The target is a bacterial spore germination immunoglobulin-like domain-containing protein from unclassified Candidatus Peregrinibacteria, possibly just one domain of it.

Target sequence: MNYLFTFFFFTGLLLTSCIPSDGSTNEDIHVFSPQSKSIVAQTFTIEGEARGYWYFEATFPLRIEDKDGHTLLQSYATAQDDWMTEEYVPFTEELSVEVSEDTPSVLILEKSNPSGLPEHAAEIRIPITITPGLSPPNTP

Starting nanobody (VHH), numbered sequentially like the target: EVQLVESGGGLVQAGESLRLSCAASGSISNILAMGWYRQPPGKQREGVAAISNYGGTEYAESVKGRFAISKANAKNTVYLQMNSLRPEDTAVYYCKVREGRHFYWGQGTQVTVSS

Folding the sequences together gives this model.
Amino acid sequence: MNYLFTFFFFTGLLLTSCIPSDGSTNEDIHVFSPQSKSIVAQTFTIEGEARGYWYFEATFPLRIEDKDGHTLLQSYATAQDDWMTEEYVPFTEELSVEVSEDTPSVLILEKSNPSGLPEHAAEIRIPITITPGLSPPNTP
Amino acid sequence: EVQLVESGGGLVQAGESLRLSCAASGSISNILAMGWYRQPPGKQREGVAAISNYGGTEYAESVKGRFAISKANAKNTVYLQMNSLRPEDTAVYYCKVREGRHFYWGQGTQVTVSS
Repeated sequence: MNYLFTFFFFTGLLLTSCIPSDGSTNEDIHVFSPQSKSIVAQTFTIEGEARGYWYFEATFPLRIEDKDGHTLLQSYATAQDDWMTEEYVPFTEELSVEVSEDTPSVLILEKSNPSGLPEHAAEIRIPITITPGLSPPNTP
Repeated sequence: EVQLVESGGGLVQAGESLRLSCAASGSISNILAMGWYRQPPGKQREGVAAISNYGGTEYAESVKGRFAISKANAKNTVYLQMNSLRPEDTAVYYCKVREGRHFYWGQGTQVTVSS
């Protein structure tokens, strides 16, 4: 009697285990904004969370590259809470990239790698397009 | 598995000093960071100080200039030198260590500062 109830619960879990492992995703970091393939202004905010071990000394590196792999921005994201944890720690960063036309780009969020060893490296890539849109006038 | 043993806690008068030690042992291969946390009576646990394996340090604003964190690399040991102690420094002090992707806590050592 009670064993049938337990089996139905485990059958539900098996359905969730069919989710494919995508080599372009990383379970240790979630980016809530910008969404993949979105259009962003020259100044935009990134929001997300990463496991504490994605940070080192409270930061992880990030960059933006154009479609040819040229670096448009190199920066860091800072943990908004204690990073010495296995739990997710939020980050929010305002980024600015000056472009003259709609620029297909990739936002790259790198795991901090204090050892420097390639087998400990990880990153997530978020394709975006940066638009000049309405920009404030340049200050002399 | 990593085991952490804190020592050096006790009862002291305001203005005095204590030195805490935390030794890591067990199945360790690469300790990337070590730190000190404290839980004052009736309050949440809070960060005090941390040190990376490259020597970078962080301090809570309330302890800057009074506390100093240091590490003995060959001993897998972190120290907290606590100078100019105040009654508000009264807490259970915990060591925390990052080994690989995992974080380990010590059992805690009591520090009591009387006025």

All structures and outcomes here are model predictions, and none has been checked by experiment.

So, the S52T variant versus the starting design: it is predicted to bind tighter. In the binder's CDR2, S52 lies against target F56 and E57 and hydrogen bonds to E57. Threonine keeps all of that and also reaches target W83, probably because it offers an extra methyl group while retaining the hydroxyl. Elsewhere, binder R101 loses a hydrogen bond to target Y53, but the variant still comes out ahead and becomes the incumbent, the design to beat.

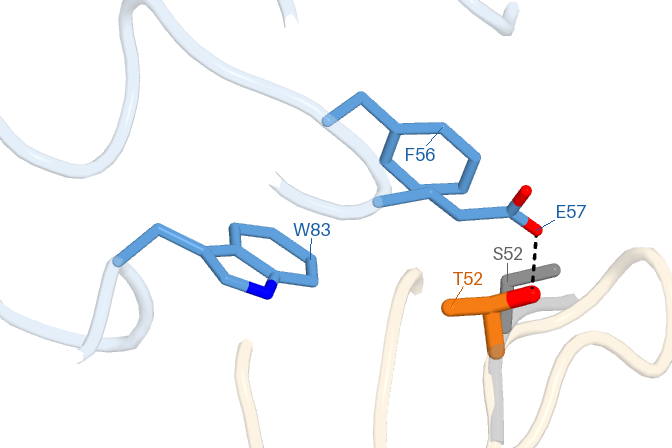
S52T beside target F56, E57 and W83, with the old side chain in gray, the new one in orange and target residues in blue. Throughout, dashed lines are the polar contacts of just the one model drawn; the text follows the consensus of the predictions, so the two can differ.

For F103S, the direction of predicted binding is sharply downward. In the incumbent, this CDR3 phenylalanine rests against target M84, T85 and E86. With serine, the model finds no convincing placement for the binder. A small polar side chain presumably cannot cover the surface that the ring does.

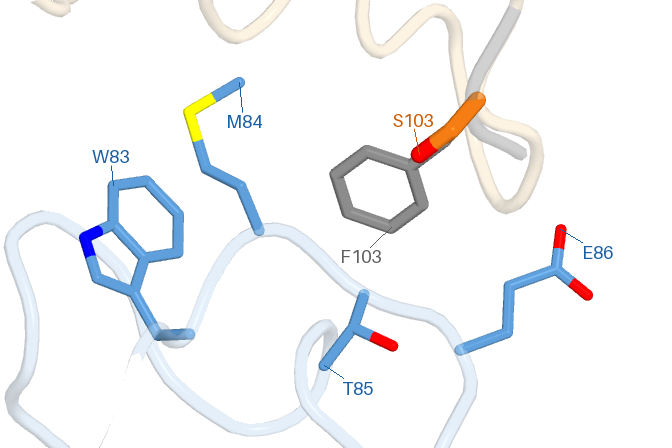
F103S laid onto the earlier design's pose, with target W83, M84, T85 and E86.

The effect of F103L on modelled target engagement is a large reduction relative to the incumbent. Leucine keeps the position hydrophobic, yet the ring's contacts with target M84, T85 and E86 again give way to an uncertain complex. This suggests that the patch needs the size or flat shape of phenylalanine as well as its greasiness.

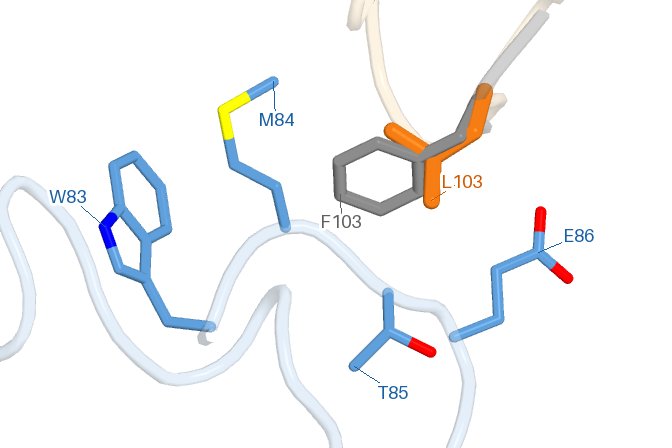
F103L superimposed on the earlier design's pose, near target W83, M84, T85 and E86.

Against the incumbent, the L32F variant is expected to bind more weakly. Binder L32, in CDR1, sits against target P114. Phenylalanine keeps that contact and adds target S115, so the contacts alone don't explain the loss. The rigid ring may simply fit this loop less comfortably than leucine.

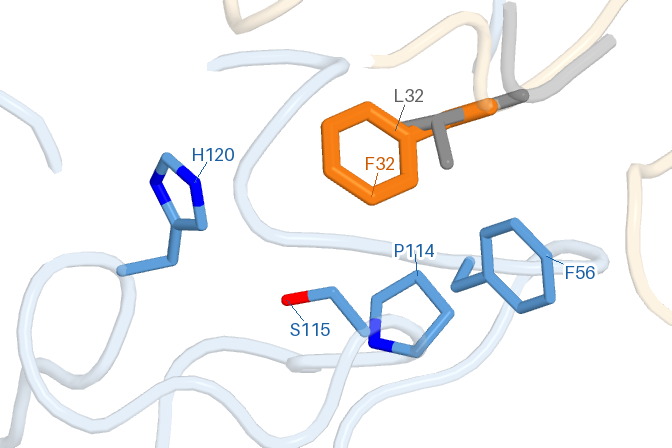
L32F with target F56, P114, S115 and H120.

With F103D, computed binding heads steeply down. The CDR3 ring that lay along target M84, T85 and E86 becomes a short carboxylate, and no reliable binding arrangement emerges. Aspartate probably gives up the same packing as serine, and its negative charge could also be unwelcome beside target E86.

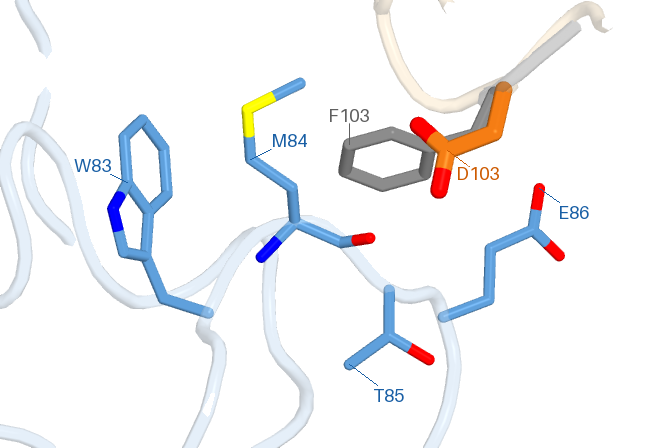
F103D placed on the earlier design's pose, alongside target W83, M84, T85 and E86.

R98V leaves predicted engagement far below the incumbent's. Binder R98, in CDR3, hydrogen bonds to the backbone of target Y53 and Y55 and leans on Y53. The valine variant cannot be positioned with any confidence. Valine is short, branches close to the backbone and has no polar tip, and any of those features could be the problem.

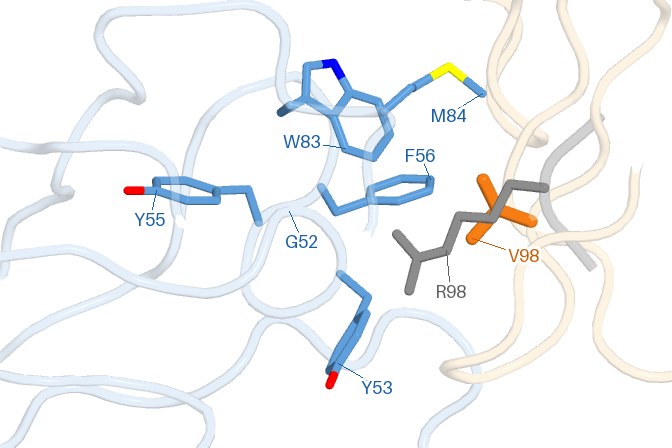
R98V among target G52, Y53, Y55, F56, W83 and M84.

Put A33L up against the incumbent, and the prediction is much weaker binding. The methyl group of binder A33, in CDR1, rests on target M84. Leucine might seem a natural partner for methionine, but the model no longer settles on a complex. Most likely alanine already fills the available room.

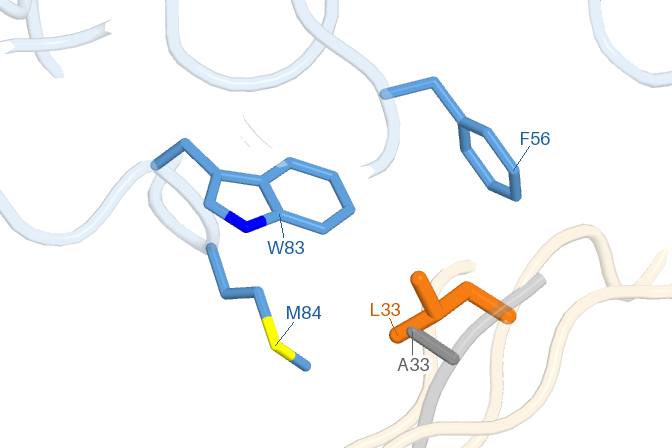
A33L next to target F56, W83 and M84.

For A33R, the predicted direction is strongly downward too. The small nonpolar contact with target M84 is traded for a long, charged side chain, and the binder has no dependable pose. Since leucine and arginine differ so much in chemistry, their shared bulk is the simplest explanation.

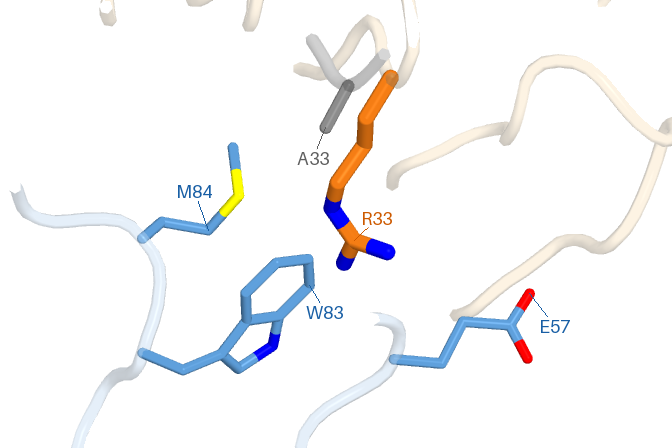
A33R next to target E57, W83 and M84.

With R101K, modelled engagement is comparable to the incumbent's. Binder R101, in CDR3, forms a salt bridge with target D28 and lies against target Y53. Lysine keeps the Y53 contact but drops the salt bridge, which suggests that this ion pair contributes little. With no clear gain, R101 stays.

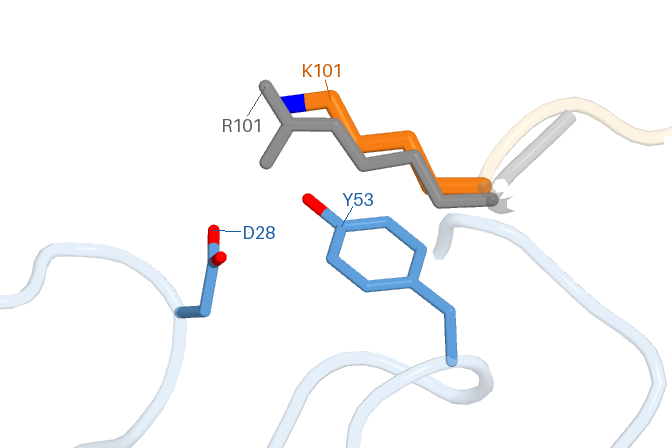
R101K with target D28 and Y53.

The T52Y variant, compared with the incumbent, is predicted to bind far more weakly. Binder T52 nestles against target F56, E57 and W83 and hydrogen bonds to E57, whereas tyrosine yields no trustworthy complex. It still has a hydroxyl, but at the far end of a large ring that probably cannot fit this space.

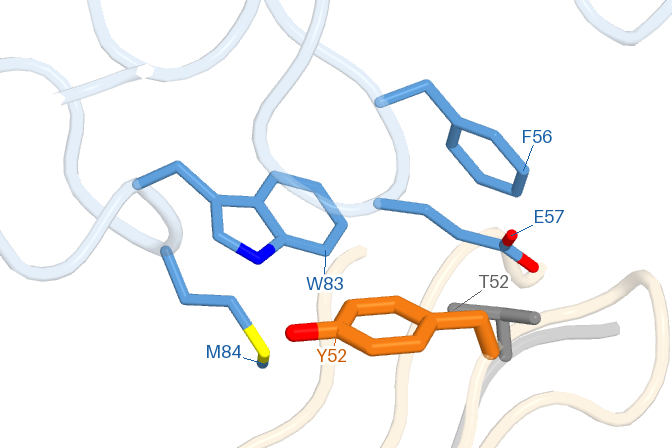
T52Y laid onto the earlier design's pose, with target F56, E57, W83 and M84.

M34W moves computed binding upward. This CDR1 residue only grazes target M84, whether it is methionine or tryptophan, so the contacts don't account for the gain. The position usually points into a nanobody's core, and a larger side chain might help set the loop's shape, though that is speculation. The incumbent now carries S52T and M34W.

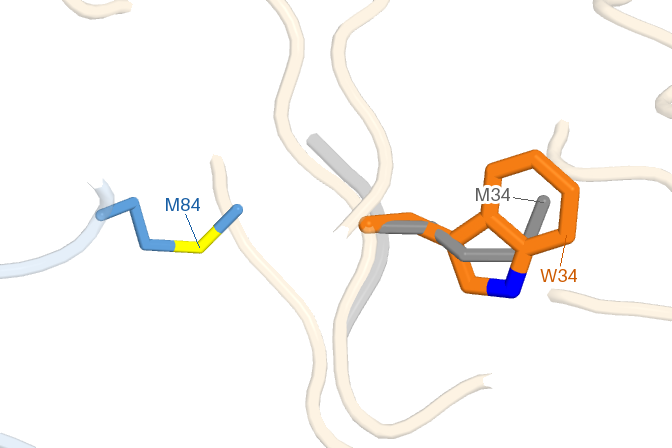
M34W near target M84.

L32F, made this time with W34 in place, reduces predicted engagement relative to the incumbent. As before, binder L32 contacts target P114, and phenylalanine extends that to S115. The same result on both backgrounds is a useful reminder that touching more of the target need not improve a design.

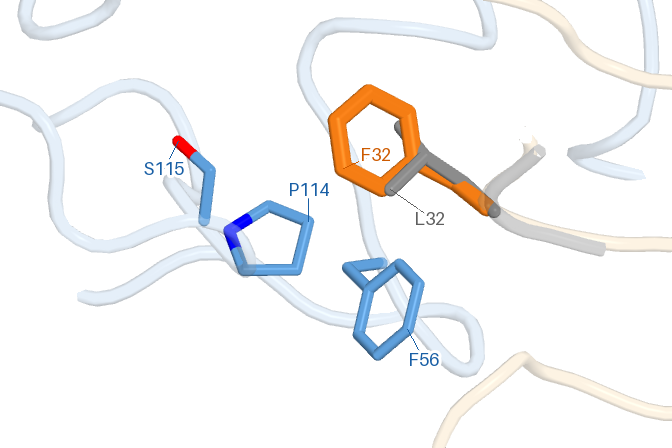
L32F beside target F56, P114 and S115.

How does T52S compare with the incumbent? It is expected to bind more weakly. Going back to serine preserves the hydrogen bond and packing with target E57, but the contacts with target F56 and W83 disappear. The two residues differ only by a methyl group, which supports the idea that this group earns its place against the aromatic rings.

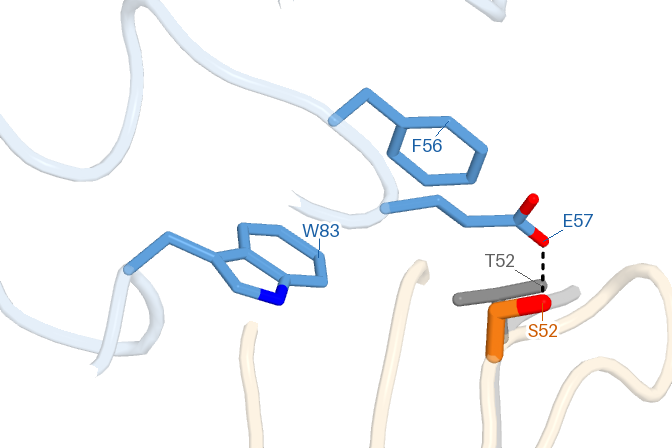
T52S beside target F56, E57 and W83.

For G35Y, predicted binding goes a long way down. Binder G35, at the end of CDR1, only brushes target M84, and with tyrosine the model cannot place the binder convincingly. A light contact does not guarantee spare room: the ring may crowd M84 or disturb neighboring binder residues.

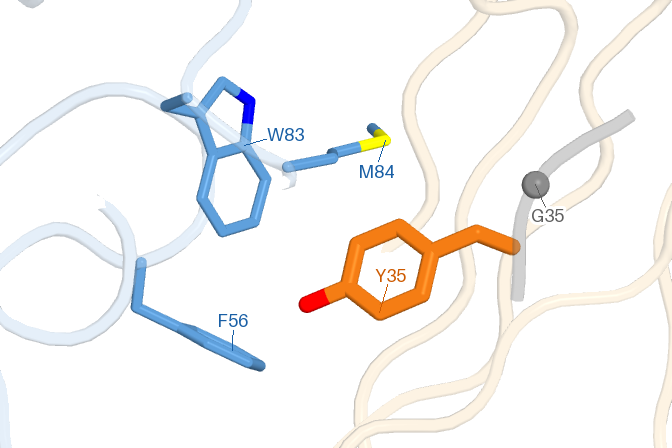
G35Y with target F56, W83 and M84.

The effect of G56W on modelled engagement is an improvement over the incumbent. Binder G56, in CDR2, makes only a glancing contact with target E57. Tryptophan lies against target E57, A58 and W83, so this glycine apparently borders open surface that a broad ring can cover. G56W joins S52T and M34W in the incumbent.

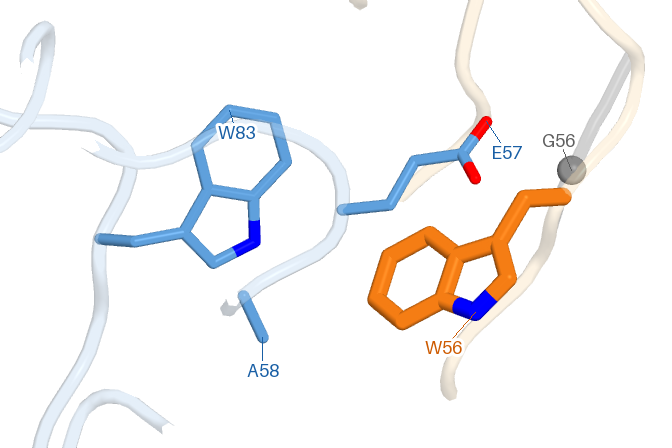
G56W with target E57, A58 and W83.

Set I28T against the incumbent, and the two are predicted to bind about the same. Neither isoleucine nor threonine at this CDR1 position makes a lasting contact with the target, which probably explains why added polarity matters so little. The binder keeps I28.

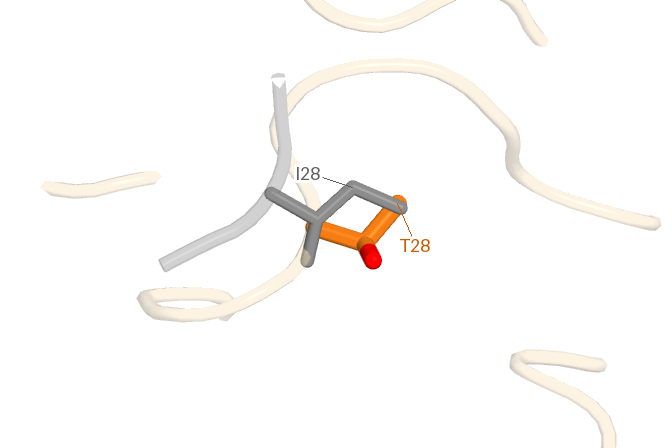
I28T, with no target residue close enough to be drawn.

For R98Q, computed binding shows no real movement either way. Glutamine gives up arginine's hydrogen bonds to the backbone of target Y53 and Y55, and only skims target Y53, W83 and M84. Meanwhile, binder K96 gains a salt bridge with target D82, and binder R101 no longer sits close to the like-charged target K111. Those shifts may offset the loss.

Arginine's hydrogen bonds therefore look dispensable here. Valine's poor showing may instead reflect its short, branched, nonpolar side chain, although it was tried on an earlier incumbent. R98 is retained.

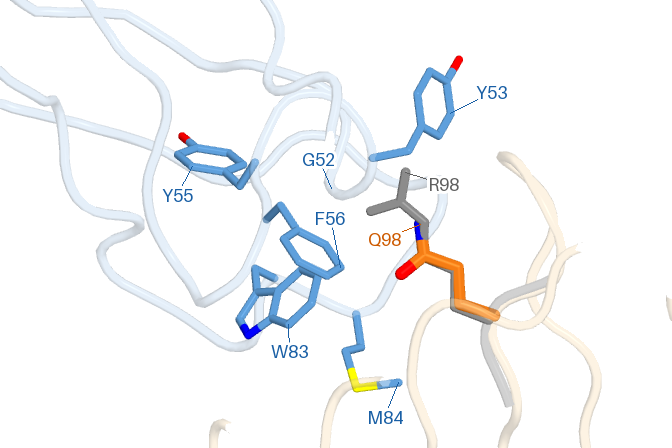
R98Q among target G52, Y53, Y55, F56, W83 and M84.

The best design overall combines S52T, M34W and G56W. It is predicted to bind far better than the starting nanobody, and its interface is modelled with confidence.

Final sequence: EVQLVESGGGLVQAGESLRLSCAASGSISNILAWGWYRQPPGKQREGVAAITNYGWTEYAESVKGRFAISKANAKNTVYLQMNSLRPEDTAVYYCKVREGRHFYWGQGTQVTVSS

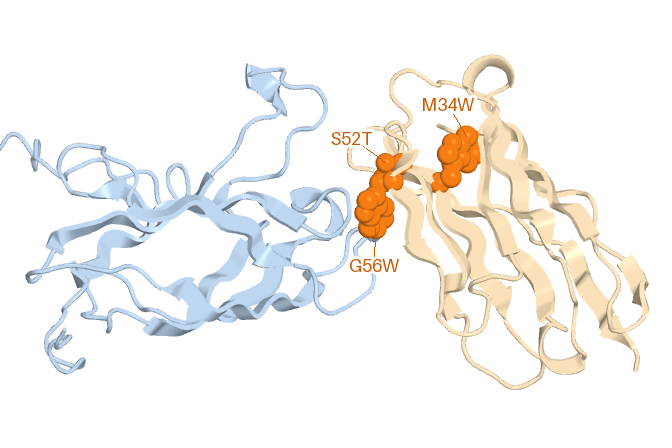
The whole final complex, with the target in pale blue, the binder in pale orange and the side chains that differ from the start as orange spheres.

The predictions favor a binder that fits closely around the target's D82 to E86 loop and the neighboring Y53 to A58 stretch. Binder position 103 wants phenylalanine, which in the final design covers target Y53, M84, T85 and E86 and makes a backbone hydrogen bond to E86. Near target M84, binder positions 33 and 35 do best as alanine and glycine. Position 52 favors threonine, with a hydroxyl for target E57 and a methyl for F56 and W83. Bulk is welcome at binder position 56, where tryptophan covers target E57, A58 and W83, and at 34, where its benefit is unexplained. Against target P114, leucine suits position 32.

Long polar side chains suit binder positions 98 and 101, with glutamine tolerated at the first and lysine at the second. The modelled interface also has hydrogen bonds from binder Y37 to target D82, from binder H102 to target E86, and from binder Y54 and K96 to the backbone of target P114 and M84, respectively. Those residues were never varied, so their importance is unknown.

The predictions argue against large side chains at binder positions 33, 35 and 52, smaller replacements for the ring at 103, valine at 98 and phenylalanine at 32.